Nanobody replacements against a streptococcal Ltp family lipoprotein

The nanobody covers a largely helical surface of an Ltp family lipoprotein from Streptococcus, where tyrosines, leucines and methionines lie among charged side chains and short loops. All structures and binding outcomes described here are computed predictions, not measured results.

Target sequence, possibly a single domain: MSKLGIYDQLTSDVEKYAAEDAQYAVDHLKANYKKAALKRAKSYYKIMHMSKQDIYDQLSNENGDKFTAEQAQYAIDHAKLDYKKSALEKAKSYKKTLDLSSDEIYEQLTSEHRAKFTTEEAQYTIDHLND

Starting nanobody: QVQLVESGGGLVQPGGSLRLSCAASGFTLSDYVMSWVRQAPGEGFEWVSSIIWRGRTQDGDSAKGRFTTSRDDAKNTLYLQMSNLQPEDTGVYYCATTSDPLDRGLFNSWGQGTQVTVSS

Predicted structure:
């Protein structure tokens, strides 16, 4: 739940809290939103093998996780993930499941409209697909 | 601005056929992985099919042998040709973009949907 949703709940007539007390409670929960974004980023990486940019975009997407830009940035900065490894795992899945060629894998991995890996990360996968 | 508009739905008898269209604006369809997704009344979303940027398609179990996904790059339009429709195919059909051809649950953009009703 976002910071704004918590604030609205705490200031309702049902709760009968002073606004000052409600703001104090919201501020103490502030760090939890960044930690939640971090946990979600690690999940996207582990389960879906997503790129750094794709994780950021999914975390901050208004049709998705709806974290703020600051919270999404915090998550990718602190997750300490190896995106060469996730790119390689994606490439293996594309080859196995979709029978994509090396050129098709490279295009999928590097497209700003699709997987959004860096060219260095995509080249690593092409170099290591048959290891 | 990115926009997807589905059309071509309607009422059809069992065994019938429909062709759905998805007109895209604000982006080039062939640069993306495009999917058809449907939602039956009171149910979750079901992935129907996908077409990748090079024209290869993948079909879900419900679509195999009955539905064909295609696109017209000149018209920037995605199509779903449905045949041998059955009552269980009733639902709202959406076209959507994804980041990954193997991802059938994280959609970046999608339209308002078009209703398909199969009943006698």

Numbering is sequential along each chain and follows no antibody scheme. Every replacement is in the binder, and each variant is compared with the parent sequence, the best design up to that point.

The first variant is p.Asp31Glu + p.Trp53Leu. In CDR1, Asp31 rests against target His113 and hydrogen-bonds through its backbone to Arg114. In CDR2, Trp53 lies across target Glu104, Glu107, Gln108 and Arg114, hydrogen-bonding to Glu107. After these replacements, the binder is predicted to bind tighter, and both carry forward. Glu31 stays against His113, while the backbone bond to Arg114 passes to binder Ser30. Leu53 keeps both glutamates and reaches target Leu100. A smaller aliphatic group may suit that leucine, though neither replacement is tested alone.

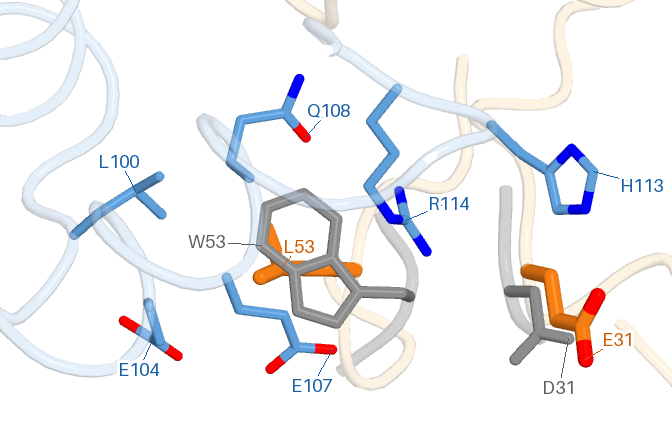
The p.Trp53Leu and p.Asp31Glu sites with target Leu100, Glu104, Glu107, His113 and Arg114, with old side chains gray, new ones orange and target residues blue. Only one of the repeated predictions is pictured each time, with dashes for its possible hydrogen bonds; the discussion ignores those that don't recur across predictions.

Next the binder is altered by p.Arg56Met + p.Leu102Ile. Arg56, in CDR2, forms a salt bridge with target Glu104, touches Leu100 and hydrogen-bonds to the Leu98 backbone. Leu102, in CDR3, nestles among target Ser93, Tyr94, Thr97 and Leu98. The predicted grip is greatly loosened, and the model cannot place the binder reliably. Methionine cannot supply arginine's polar bonds, and isoleucine's earlier branch may fit the helix poorly.

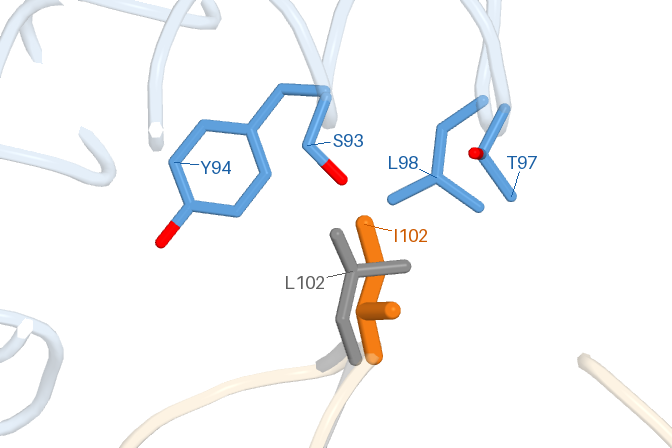
The p.Leu102Ile site with target Ser93, Tyr94, Thr97 and Leu98.

The next change is p.Tyr32Leu + p.Leu53Ile + p.Phe107Glu. Tyr32, in CDR1, leans on and hydrogen-bonds to target His113. Leu53 meets target Leu100, Glu104 and Glu107, and Phe107, in CDR3, only grazes target Asn61. The modelled hold is much looser, with no dependable binding position. Losing the tyrosine hydroxyl may contribute, as may reshaping position 53 or putting a charge in place of an aromatic ring.

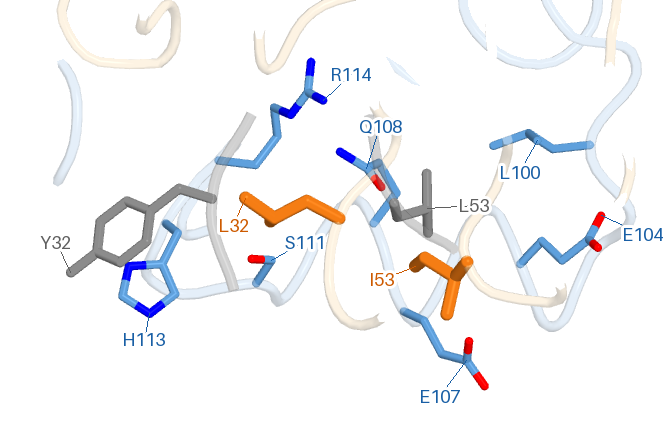
The p.Leu53Ile and p.Tyr32Leu sites with target Leu100, Glu104, Glu107 and His113.

The variant p.Ser99Trp + p.Asp100Phe changes adjacent CDR3 residues. Ser99 hydrogen-bonds to target Asp54, touches Arg114, and makes backbone bonds to Gln108 and Ala115. Asp100 forms a salt bridge with target Lys90 and a hydrogen bond with Tyr94. When the pair is applied, contact with the target is expected to weaken sharply. No credible complex emerges, probably because bulky rings crowd this polar site without reproducing its bonds.

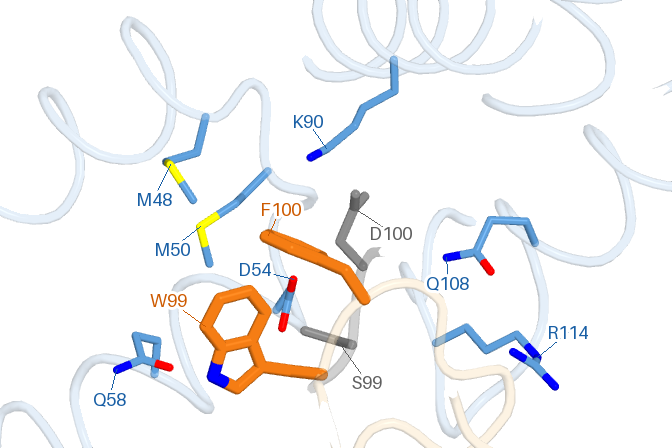
The p.Ser99Trp + p.Asp100Phe variant laid onto the parent's pose, with target Asp54, Lys90, Gln108 and Arg114.

In p.Arg54His + p.Asp100Ser + p.Asn108Thr, CDR2's Arg54 starts out against target Glu104 and salt-bridged to Glu107. Asp100 pairs with target Lys90, and the backbone of CDR3's Asn108 bonds to target Asn61 and Asn63. If these replacements are made, predicted binding is far poorer. The binder's placement becomes uncertain, plausibly because mostly neutral histidine and short, uncharged serine give up two salt bridges together.

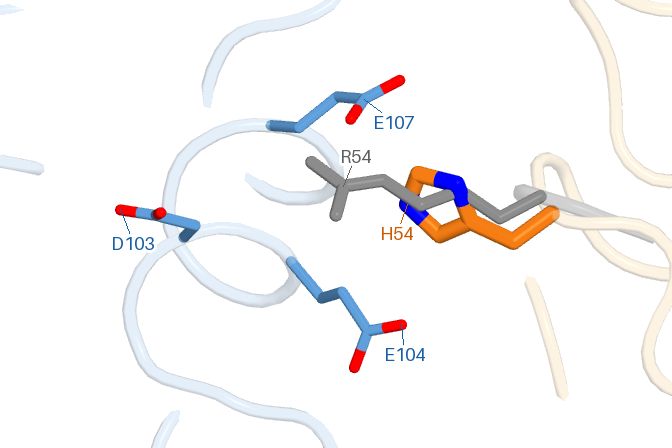
The p.Arg54His site laid onto the parent's pose, with target Asp103, Glu104 and Glu107.

The variant p.Gln58Val + p.Asp103Asn involves CDR2's Gln58, which touches target Leu98, and CDR3's Asp103, which touches target Met48. After these replacements, the binder is predicted to bind tighter, and both join the parent sequence. Val58 keeps the Leu98 contact, and Asn103 keeps Met48 while adding a hydrogen bond to target Lys90. Binder Pro101 loses contact with target Gln108. Valine is a natural partner for leucine, and a neutral amide may sit more easily near target Asp54, but their contributions cannot be separated.

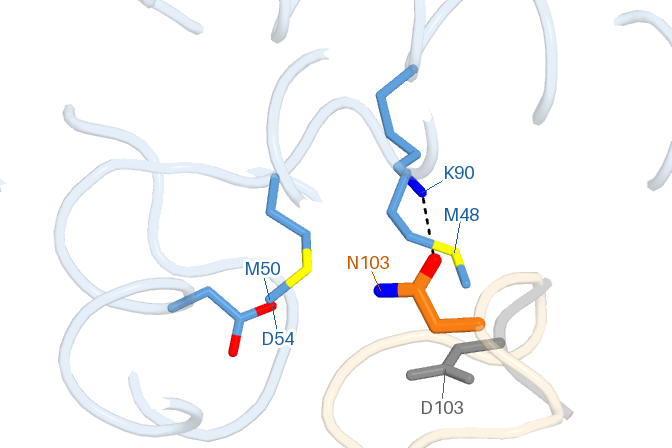
The p.Asp103Asn site with target Met48, Met50, Asp54 and Lys90.

The binder is then altered by p.Ser30Arg + p.Thr98Met + p.Ser109Thr. Ser30 bonds through its backbone to target Arg114, while in CDR3, Thr98 and Ser109 merely brush target His113 and Asn63, respectively. The computed grip is tightened, and all three are retained. Their own contacts stay the same, but binder Asn103 now touches target Met50 and hydrogen-bonds to Asp54. CDR3 may settle differently, although the contacts do not show why.

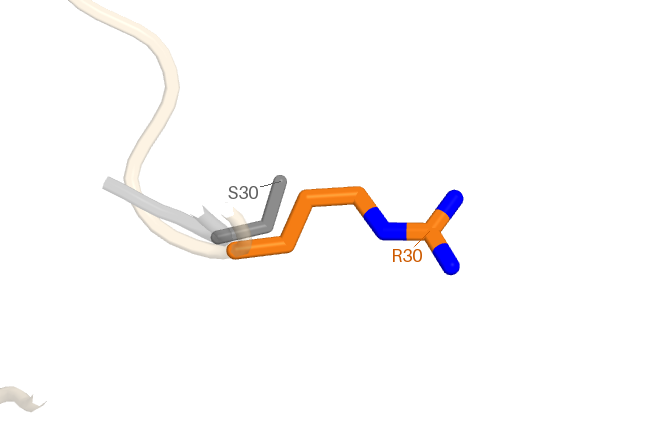
The p.Ser30Arg site, with no target residue close enough to be drawn.

The following change is p.Val33Ile + p.Met34Val, in CDR1. Val33 skims target Gln108 and Arg114, and Met34 has no lasting target contact. The predicted hold is about the same, so the parent sequence stands. Ile33 rests against target Arg114 and binder Pro101 meets target Leu98, but binder Asn103 loses target Met50 and Asp54. These gains and losses may cancel.

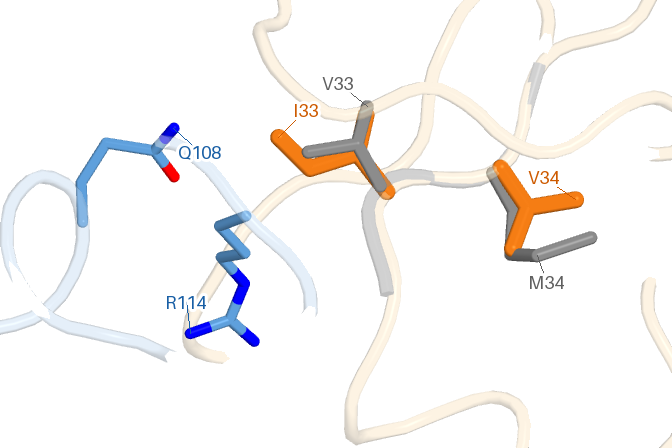
The p.Val33Ile and p.Met34Val sites with target Gln108 and Arg114.

In p.Tyr32Leu + p.Val33Tyr + p.Ile52Tyr, the original Tyr32 bonds to target His113. Val33 lies just within reach of target Gln108 and Arg114, as CDR2's Ile52 does of Leu98, Leu100 and Arg114. When these replacements are applied, modelled contact should weaken greatly. Leu32 touches His113 without the hydrogen bond, and the new tyrosines make only glancing contacts. Binder Arg30 loses its bond to Arg114, and binder Leu53 leaves Leu100 and Glu104, suggesting that the rings displace neighboring residues.

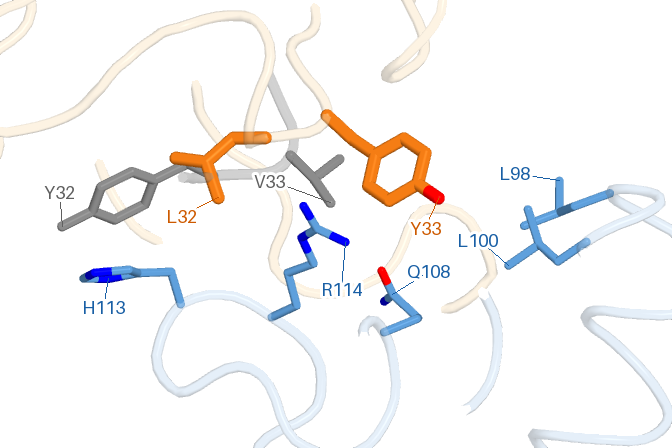
The p.Tyr32Leu and p.Val33Tyr sites with target Leu98, Leu100, Gln108, His113 and Arg114.

The variant p.Glu31Met + p.Ile52Ala replaces Glu31, which lies against target His113, and Ile52, with its light contacts to target Leu98, Leu100 and Arg114. If it is made, binding is expected to be far poorer, and no reliable arrangement is found. Such modest contacts hardly explain the loss. An acid may suit the His113 and Arg114 loop, and Ile52 may support CDR2.

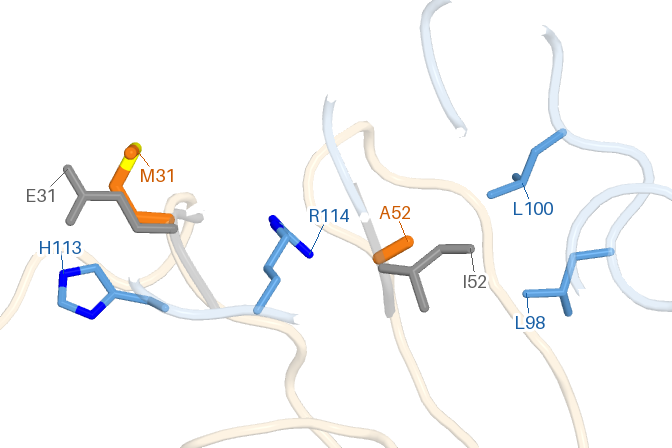
The p.Glu31Met + p.Ile52Ala variant laid onto the parent's pose, with target Leu98, Leu100, His113 and Arg114.

With p.Arg30Ser + p.Asp100Gly, the positions involved are Arg30, backbone-bonded to target Arg114, and Asp100, bonded to target Lys90 and Tyr94. After these replacements, the binder is predicted to bind much more loosely and has no well-defined placement. Serine has already made the same backbone bond at position 30, so suspicion falls on glycine, which removes the carboxylate and makes CDR3 more flexible.

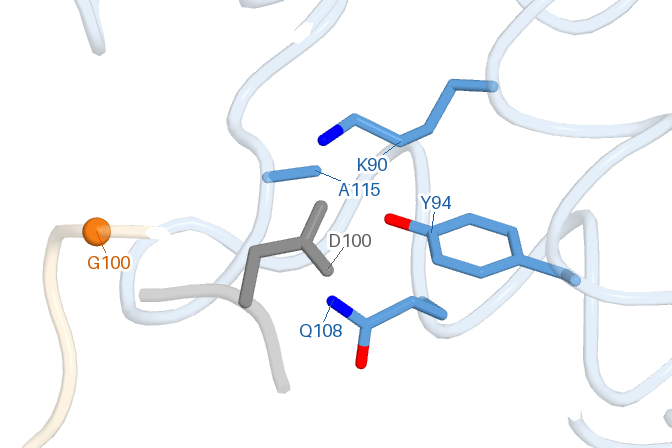
The p.Asp100Gly site laid onto the parent's pose, with target Lys90, Tyr94, Gln108 and Ala115.

The binder is next altered by p.Glu31Leu + p.Arg54Leu + p.Leu106Ile. Glu31 touches target His113, Arg54 pairs with target Glu107, and CDR3's Leu106 sits among target Tyr44, Met48, Met50 and Gln58. The predicted grip is severely loosened, leaving the complex unresolved. Leucine cannot make the salt bridge, and isoleucine may fit the methionine patch less well despite being equally nonpolar.

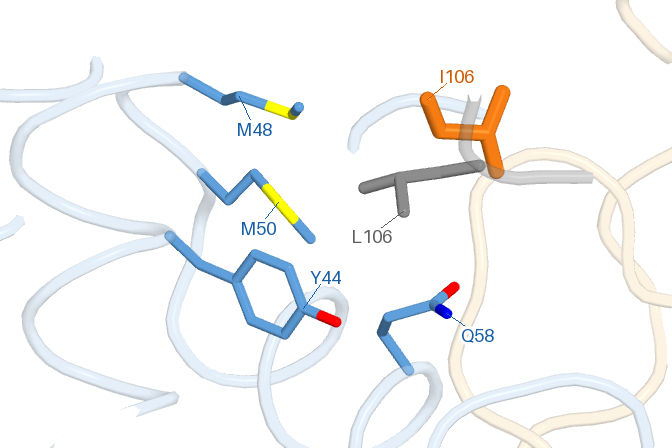
The p.Leu106Ile site laid onto the parent's pose, with target Tyr44, Met48, Met50 and Gln58.

Another change is p.Arg56Asp + p.Ser99Gly. Arg56 bonds to target Glu104 and the backbone of Leu98 and Asp99, while Ser99 links target Asp54, Gln108 and Ala115. The computed hold is far looser, without a trustworthy docking position. Aspartate probably repels Glu104, and glycine lacks a hydroxyl to offer Asp54.

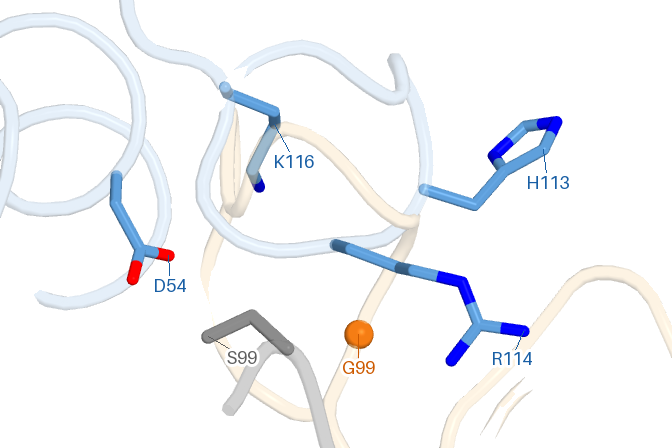
The p.Ser99Gly site laid onto the parent's pose, with target Asp54, His113, Arg114 and Lys116.

In p.Val58Asp + p.Asp100Phe + p.Leu102Thr, Val58 initially touches target Leu98, Asp100 bonds to target Lys90 and Tyr94, and Leu102 covers the target helix from Ser93 to Leu98. When these replacements are applied, predicted contact weakens drastically, and the model settles on no clear complex. The chemistry seems inverted, with polar groups facing nonpolar surface and a hydrocarbon ring replacing a lysine's charged partner.

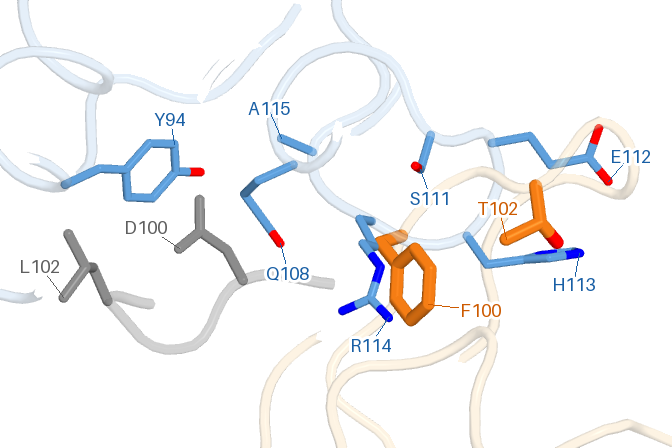
The p.Asp100Phe and p.Leu102Thr sites laid onto the parent's pose, with target Tyr94, Gln108, His113 and Arg114.

The variant p.Arg54Glu + p.Arg56Leu + p.Leu102Thr changes the arginines paired with target Glu107 and Glu104, and the leucine against target Tyr94 and Leu98. If it is made, modelled binding is far poorer, and the binder's position is again uncertain. Both salt bridges are forfeited, Glu54 would face like charges, and threonine probably covers too little of the helix.

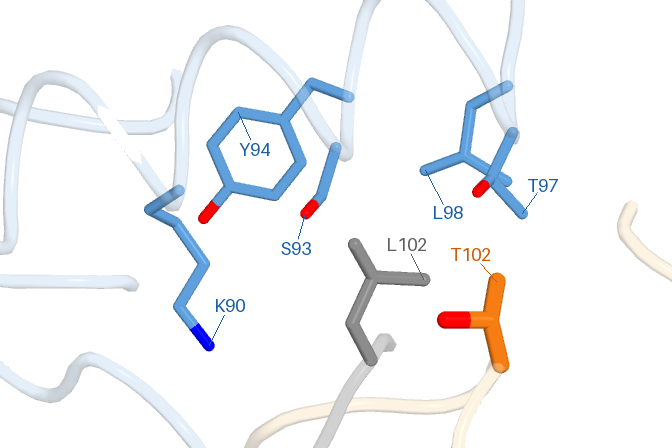
The p.Leu102Thr site laid onto the parent's pose, with target Ser93, Tyr94, Thr97 and Leu98.

The best design overall carries p.Ser30Arg + p.Asp31Glu + p.Trp53Leu + p.Gln58Val + p.Thr98Met + p.Asp103Asn + p.Ser109Thr. It is predicted to bind far better than the starting nanobody, with moderate confidence in the interface.

Final nanobody: QVQLVESGGGLVQPGGSLRLSCAASGFTLREYVMSWVRQAPGEGFEWVSSIILRGRTVDGDSAKGRFTTSRDDAKNTLYLQMSNLQPEDTGVYYCATMSDPLNRGLFNTWGQGTQVTVSS

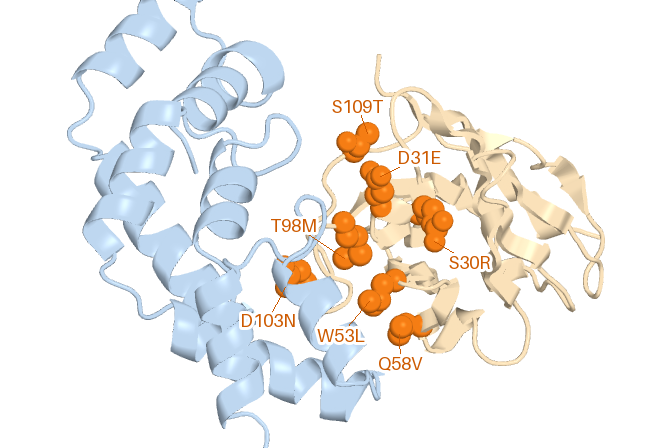
The whole final complex, with the target pale blue, the binder pale orange and side chains that differ from the start as orange spheres.

The predictions favor a binder that matches charges and fills the nonpolar patches between them. In CDR2, that means arginines at 54 and 56 for target Glu107 and Glu104, with Leu53 and Val58 against target Leu100 and Leu98. In CDR3, it means a small hydroxyl at 99 for target Asp54, a carboxylate at 100 for Lys90 and Tyr94, and a neutral amide at 103 between Asp54 and Lys90. Binder Leu102 covers target Tyr94 and Leu98, and binder Leu106 covers the Tyr44, Met48 and Met50 patch. In CDR1, Glu31 and Tyr32 hold target His113.

The predictions disfavor removing or reversing the salt-bridging charges, placing aromatic rings at binder positions 33, 52, 99 or 100, and exchanging the interface leucines for isoleucine or threonine. Because every variant combines replacements, these preferences remain inferences about individual positions.